# A nanobody against a STAS domain protein, mutation by mutation

An arginine on a loop is the most distinctive residue of this binding site, its positive charge set beside helices that mix hydrophobic, small polar and acidic side chains. The target is a STAS domain-containing protein from Planctomycetota, possibly a single domain of it, and the binder is a nanobody (VHH).

Target sequence: MRISHEDHGVTSLVALAGDFLEESCEVFKKTVSERFESGIRNIVLDMTGVAVIDSVGLESLLWVNDESTRNSGRFKMVGIGGNVSEALNVTRLVRRFDLEESVESAARSLR

Starting nanobody: QVQLQESGGGLVQPGGSLRLSCAASGRTSHSFLTGWFRQAPGKGREFVASILGKRELHDYTDSVKGRFTISRDNAKNTMYLQMNNLKPEDTATYYCARFELGKASDEGGNKWHWGQGTQVTVSS

Modelled complex:
Amino acid sequence: MRISHEDHGVTSLVALAGDFLEESCEVFKKTVSERFESGIRNIVLDMTGVAVIDSVGLESLLWVNDESTRNSGRFKMVGIGGNVSEALNVTRLVRRFDLEESVESAARSLR
Amino acid sequence: QVQLQESGGGLVQPGGSLRLSCAASGRTSHSFLTGWFRQAPGKGREFVASILGKRELHDYTDSVKGRFTISRDNAKNTMYLQMNNLKPEDTATYYCARFELGKASDEGGNKWHWGQGTQVTVSS
């Protein structure tokens, strides 16, 4: 899985491309942690390029949500579809996450 | 490949209690969701309670909070639903379920495993 980020003020737009599986989760968590250490408070996670997530991937999303709250910030996700959407709905985790229709919508809501 | 077998259903009076069990047999699996669903006559299957992931997040539908308790014994590969203060509206077939996440490389996708169901009837 490839990870990129683009910072705007205290918000980082983090984009994922590829499968969100156990083997990717340590790099993902490190990337997010580095953003927080650099002064970022809010994470907007763009998952448009993610078609598959496993259980370790879902646990990592829960972790980011908790860490964002501990840092007095927000965690938003966009681009949820396919098996990822099914996994969130079946597990009733869709209610725990703040889902937005677009990066623009997510960024606007963080003003 | 995983077989789920419910037990513990029956006929009880309002206010009574039942304990449902769900034993898993066959190949051991690491399910992300283990839980209970129910289906009343003429209605769709609805969520009752679940345990999620290694965090063991417990979740319940609102109508059973405070009355039902989900638990599991991983050593016995068995899940339980303790149902207290039962009401006529709890009358349903109760199904245990496991939900497994797939990988794209496996082409299997996400998978449900369901038990056969056990009848719970709450009648005065």

All structures and binding effects here are model predictions, and experiments might show something different. Residues are numbered sequentially along each chain, not by an antibody scheme. Each trial makes one mutation in the reference, meaning the best design so far, and is compared with it.

## The leucines of CDR3 and CDR1

Trial 1. In CDR3, binder L101 rests against target D54, S55, L58 and A87. What does L101S do?

Prediction: It scores about level with the reference and is not kept. The serine only grazes target I53 and D54, while binder F99 gains contact with target A87, which may offset the lost packing.

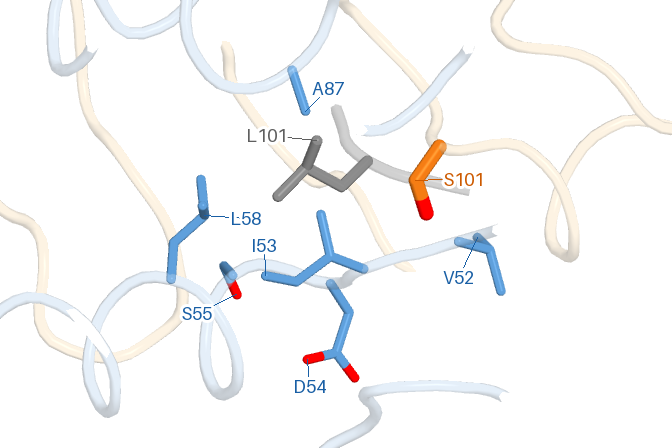
L101S beside target I53, D54, S55, L58 and A87, with the old side chain gray, the new one orange and target residues blue. These views use one predicted model apiece and draw its polar contacts as dashes; the discussion ignores those that don't recur across predictions.

Trial 2. Binder L33, in CDR1, makes only glancing contact with target V90 and T91. How does L33N fare?

Prediction: The mutation is computed to be unfavorable. The nanobody cannot be placed reliably, so contacts offer no explanation, though a polar amide may be a poor neighbor for the target's valine.

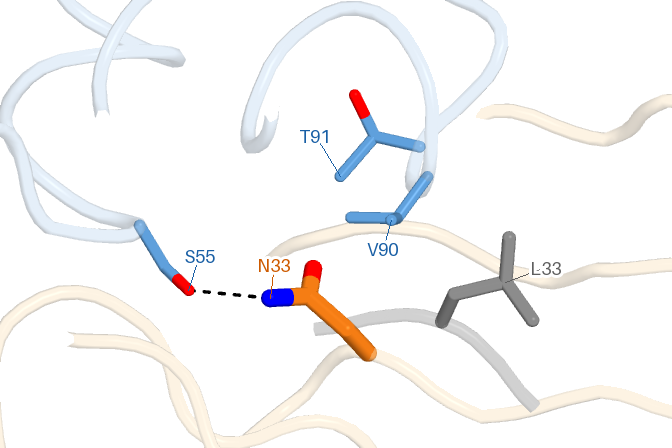
L33N with target S55, V90 and T91.

Trial 3. What if L101K puts a lysine where the binder's leucine meets target D54, S55, L58 and A87?

Prediction: This is expected to hurt greatly. No dependable pose emerges. Since serine is tolerated, the trouble probably lies in lysine's charge or length more than in the loss of leucine.

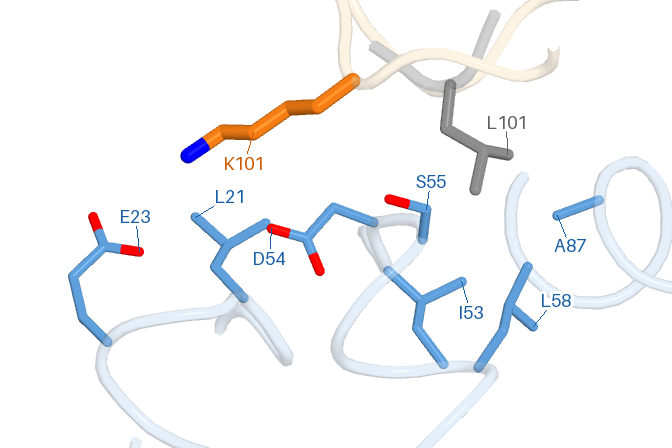
L101K with target L21, E23, D54, S55, L58 and A87.

## CDR2 and the edge of CDR3

Trial 4. In CDR2, binder L52 lies against target T91 and L93. What follows from L52D?

Prediction: The design scores far below the reference. Its placement on the target is uncertain, but a plausible cost is stripping water from a carboxylate to set it beside a leucine.

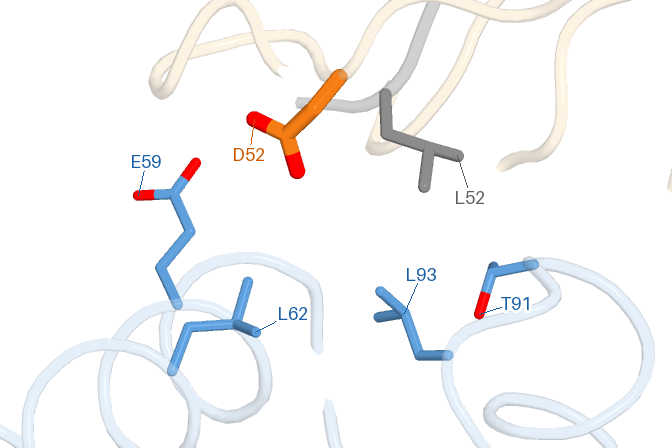
L52D near target E59, L62, T91 and L93.

Trial 5. How does L52F, an aromatic ring in place of that same binder leucine on target T91 and L93, compare?

Prediction: It is computed to be roughly neutral, and the reference stays. The ring keeps both contacts and adds target S55, L58, E59 and L62, while binder F32 loses target E59 and L93. The two phenylalanines may simply be trading surface.

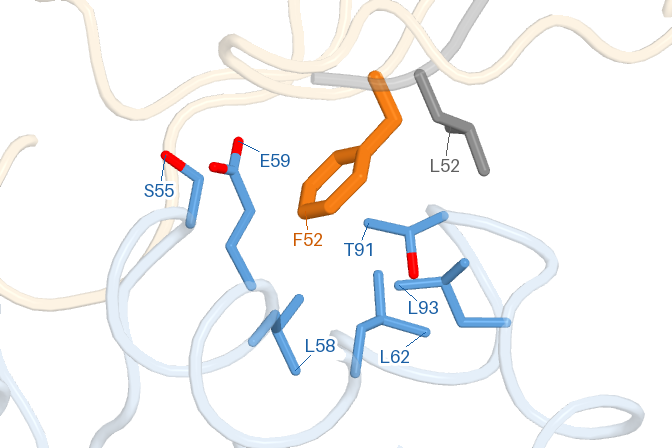
L52F among target S55, L58, E59, L62, T91 and L93.

Trial 6. Binder G109, in CDR3, just brushes target N83. What is the effect of G109P?

Prediction: The two designs are about equal by the score, so glycine remains. Proline settles against target N83, but this added contact seems to count for little.

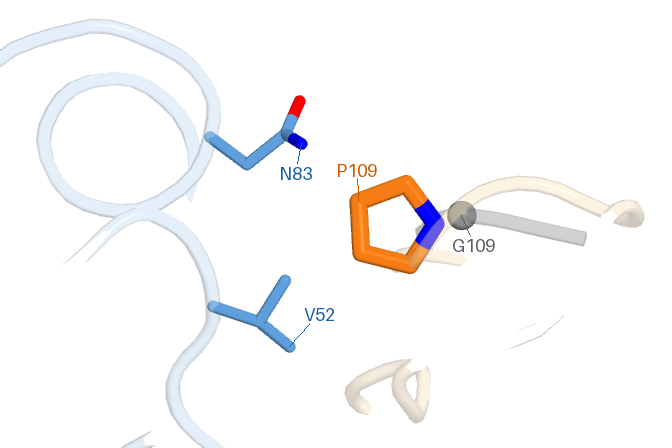
G109P beside target V52 and N83.

Trial 7. Binder R55, in CDR2, forms salt bridges with target E59 and D66 and leans on L62. What happens when R55E reverses its charge?

Prediction: The result is inferior by the score. The glutamate finds no lasting partner and the pose shifts, with binder F32 losing target E59 and L93, and binder L101 losing target L58. Repulsion from the two target acids is a likely cause.

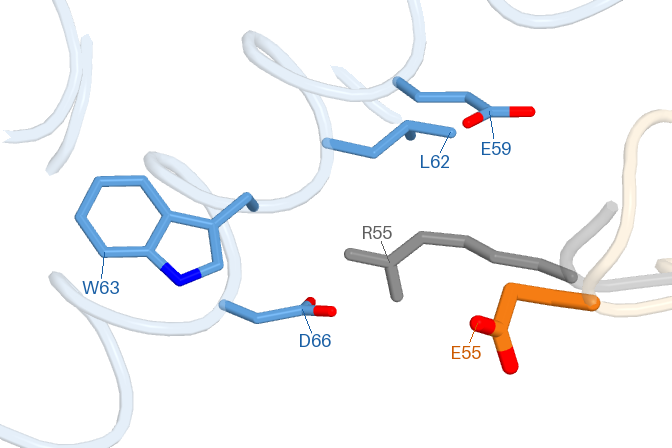
R55E with target E59, L62, W63 and D66.

Trial 8. And if R55T puts a small, neutral threonine in place of that binder arginine, with its links to target E59, D66 and L62?

Prediction: The design scores above the reference and replaces it. The pose shifts, and the threonine sits against target S55 and E59. Binder L52 gains target S55, while binder F32 gives up target L58, E59 and L93. A short, uncharged side chain may allow a fit worth more than the salt bridges. Several other binder residues have different neighbors in this pose.

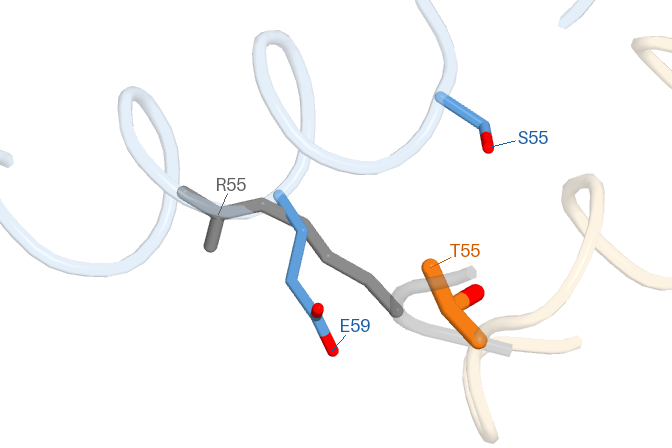
R55T with target S55 and E59, the old binder laid onto the new pose.

## Aromatic contacts and salt bridges

Trial 9. With R55T carried forward, binder F99 in CDR3 lies on target E86 and V90. What does F99L do?

Prediction: It is computed to be strongly unfavorable. Leucine holds target V90 but loses E86, although binder F32 picks up target L58 and binder N110 meets target E86. The broad ring probably covers this helix in a way leucine cannot.

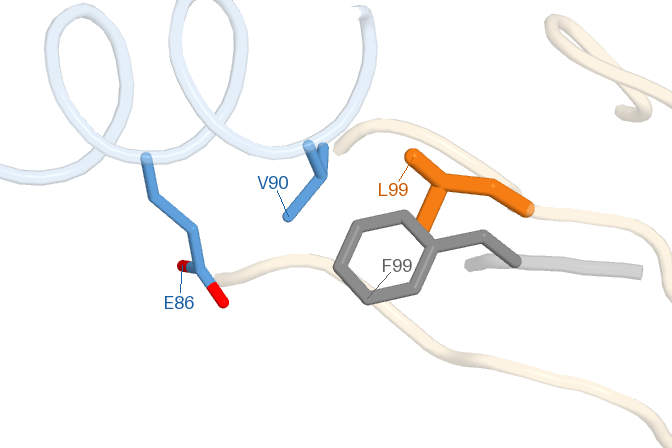
F99L beside target E86 and V90.

Trial 10. Binder K54, in CDR2, now forms a salt bridge with target E22 and rests on V56. How does K54L fare?

Prediction: The swap is expected to hurt. Leucine only skims target S55 and V56, so it appears to surrender the charge pair without adding useful hydrophobic contact.

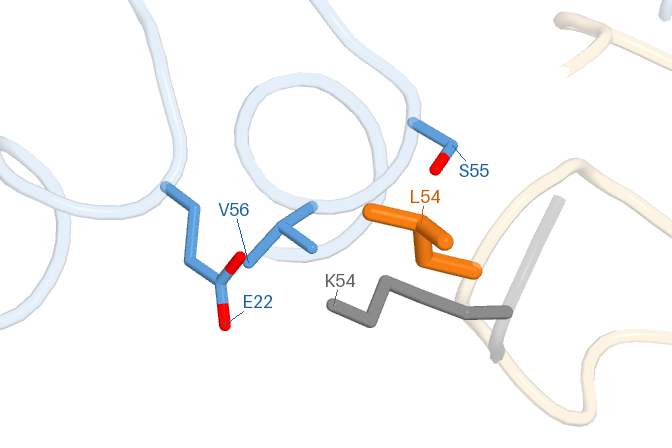
K54L with target E22, S55 and V56.

Trial 11. Binder D59, in CDR2, makes a salt bridge with the target's loop arginine, R92. What comes of D59N, which keeps the shape and removes the charge?

Prediction: By the score, it is far inferior. Asparagine makes a hydrogen bond to the backbone of target T91 in place of the bridge. Such a large effect from so similar a side chain suggests that the charge itself matters.

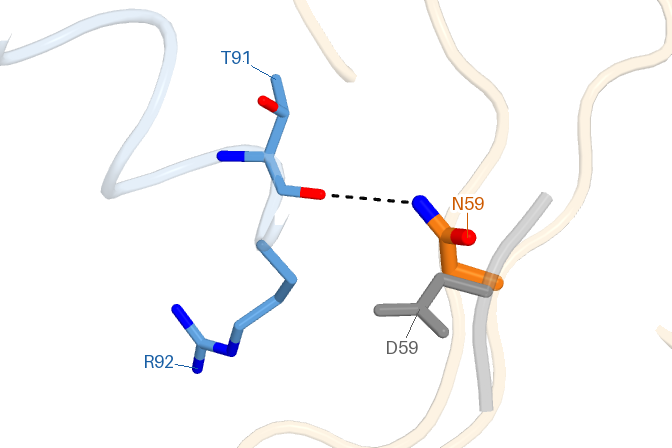
D59N beside target T91 and R92.

Trial 12. In CDR1, binder F32 nestles among target D54, S55, A87, V90 and T91. What happens with the larger ring of F32W?

Prediction: The design falls far below the reference in score. Tryptophan retains only a faint contact with target S55, probably because it is too bulky for the space between the helices.

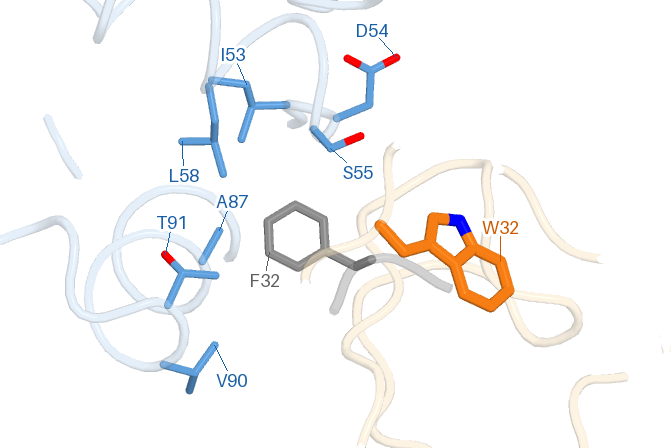
F32W among target D54, S55, A87, V90 and T91.

## Along the target helix from N83 to T91

Trial 13. In the present pose, binder L101 of CDR3 contacts target N83, E86 and A87. What is the effect of L101H?

Prediction: This mutation is computed to be highly unfavorable. Histidine lies against target I53 and D54 instead, with a hydrogen bond to the I53 backbone. Binder F99 gains target A87, and binder N110 gains target N83. These additions apparently cannot replace leucine's fit on the helix.

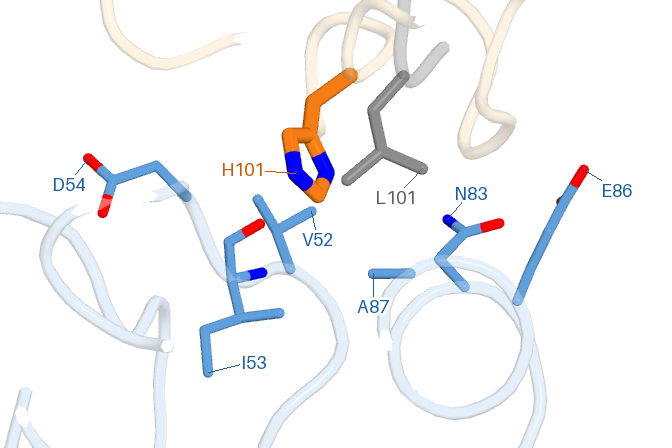
L101H with target I53, D54, N83, E86 and A87.

Trial 14. Binder L33, in CDR1, now sits against target V90 and T91. How does the shorter side chain of L33V compare?

Prediction: It scores below the reference. Valine keeps target V90 but loses T91, while binder F32 gains target L58 and binder N110 gains target E86. Taken with L33N, this suggests that both reach and hydrophobicity count here.

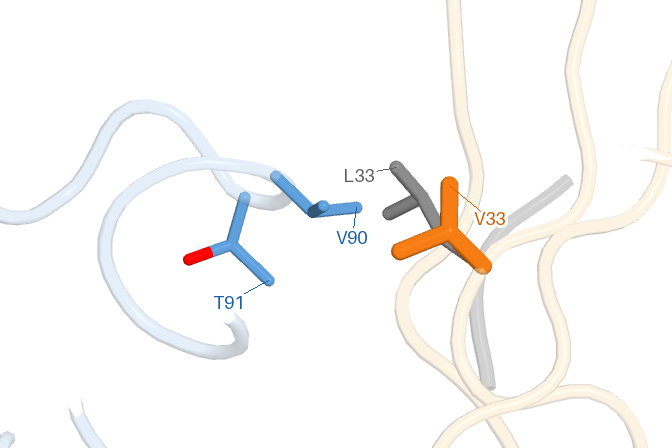
L33V beside target V90 and T91.

Trial 15. Binder K103, in CDR3, scarcely reaches target N83. What does trimming it with K103A do?

Prediction: The design is superior by the score and becomes the reference. Alanine has no stable contact with the target, so the contacts do not explain the gain. Removing a flexible, charged side chain with no partner on the target is one possible benefit.

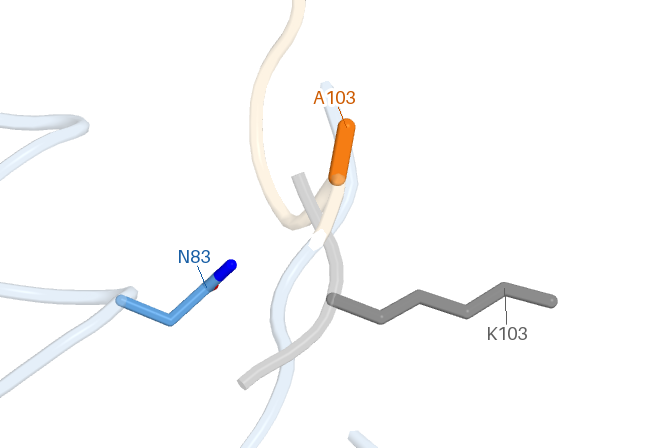
K103A near target N83.

## CDR2 and its neighboring loops

Trial 16. The reference now carries R55T and K103A, and its G53 in CDR2 lightly touches target S55. What follows from G53Q?

Prediction: The added side chain is expected to hurt. Glutamine forms a backbone hydrogen bond with target S55. Binder L33 and L52 gain target T91 and binder L57 gains target L62, but binder L52 loses target L58. The contacts give no clear reason; glycine may permit a loop shape that glutamine strains.

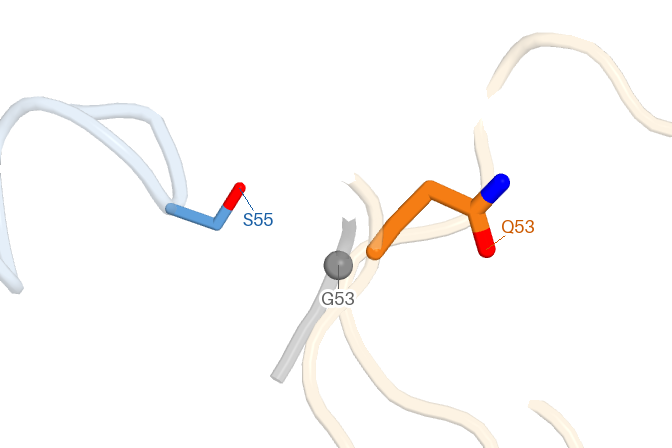
G53Q beside target S55.

Trial 17. What if D59G removes the binder's CDR2 side chain that pairs with target R92?

Prediction: The design scores far below the reference. Glycine only brushes target T91 and L93, and the pose shifts. Binder L33 gains target A87 and L88, and binder framework residue F47 gains target T91, while binder F32 loses target A87, V90 and T91. Together with D59N, this points to the salt bridge as an anchor.

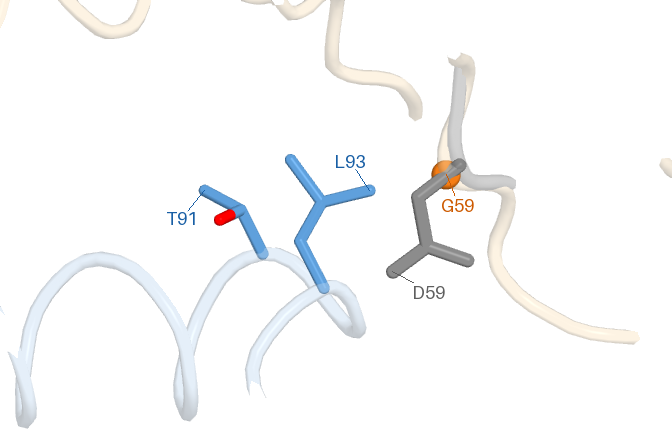
D59G with target T91 and L93, the old binder laid onto the new pose.

Trial 18. Binder F32 in CDR1 still contacts target D54, S55, A87, V90 and T91. How does F32W fare with K103A present?

Prediction: Once more it is computed to be strongly unfavorable. Tryptophan lies on target D54, S55 and L58, leaving A87, V90 and T91. Binder L33 and L52 gain target T91, and binder N110 hydrogen-bonds to target E86. However, binder L52 loses target S55, and binder L101 loses target N83 and E86. The larger ring seems unable to span both helices as phenylalanine does.

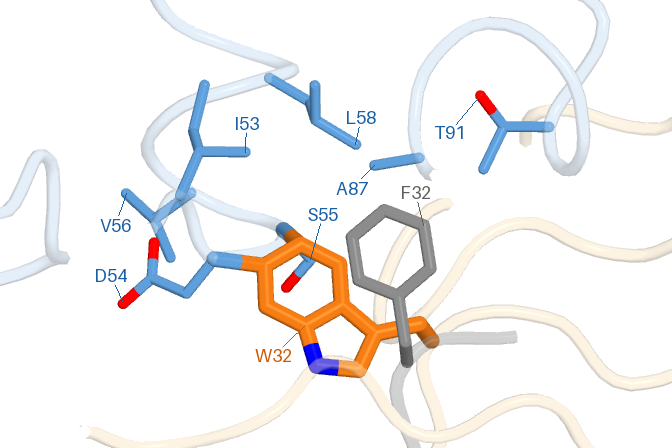
F32W among target D54, S55, L58, A87 and T91.

Trial 19. Binder L101 in CDR3 lies along target N83, E86 and A87. What does L101I, with the same size but different branching, do?

Prediction: It is inferior by the score. Isoleucine makes only light contact with target V52, I53 and A87, though binder K54 gains a backbone hydrogen bond with target S55 and binder N110 a hydrogen bond with target E86. Branching next to the backbone may keep it from lying along the helix.

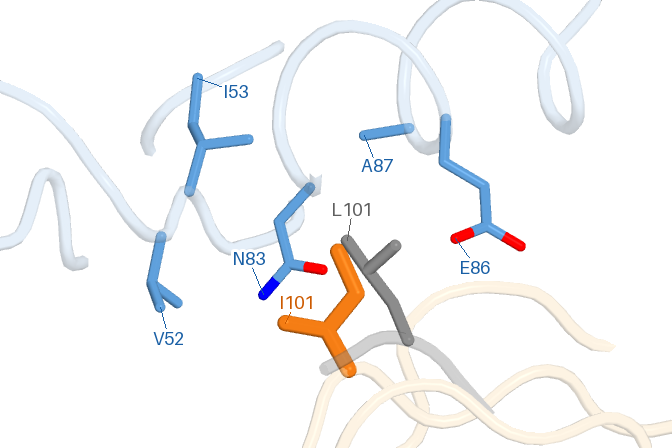
L101I with target V52, I53, N83, E86 and A87.

## The whole interface

The best design carries R55T and K103A. It scores far above the starting nanobody, and its interface is predicted with moderate confidence.

Final nanobody: QVQLQESGGGLVQPGGSLRLSCAASGRTSHSFLTGWFRQAPGKGREFVASILGKTELHDYTDSVKGRFTISRDNAKNTMYLQMNNLKPEDTATYYCARFELGAASDEGGNKWHWGQGTQVTVSS

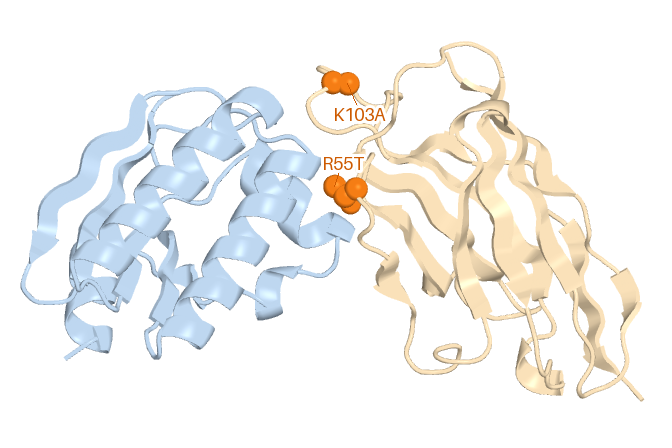
The final complex, with the target pale blue, the binder pale orange and the side chains from R55T and K103A as orange spheres.

What does this target want from a binder? The predictions favor a hydrophobic center around target A87, V90 and T91, covered by binder F32, L33, F99, L101 and W112. Shape matters there. Phenylalanine is preferred to tryptophan at binder position 32 and to leucine at 99, while leucine is preferred to valine or asparagine at 33. At 101, leucine outscores histidine and isoleucine in the later pose, although serine is tolerated in the starting one.

Around this center, the predictions favor matched charges: above all binder D59 with target R92, and also binder K54 with target E22. Binder K111 pairs with target E86 and binder F47 rests on target R92, but these two binder residues, like W112, are untested. Elsewhere on the binder, the favored choices are a hydrophobic residue at 52, glycine at 53, a small neutral threonine at 55 and alanine over lysine at 103.

The predictions argue against acids at binder positions 52 and 55, lysine at 101, and removing the charge at 54 or 59. They also caution against judging a mutation by one contact, since a design can gain a hydrogen bond and score lower, or give up salt bridges and score higher.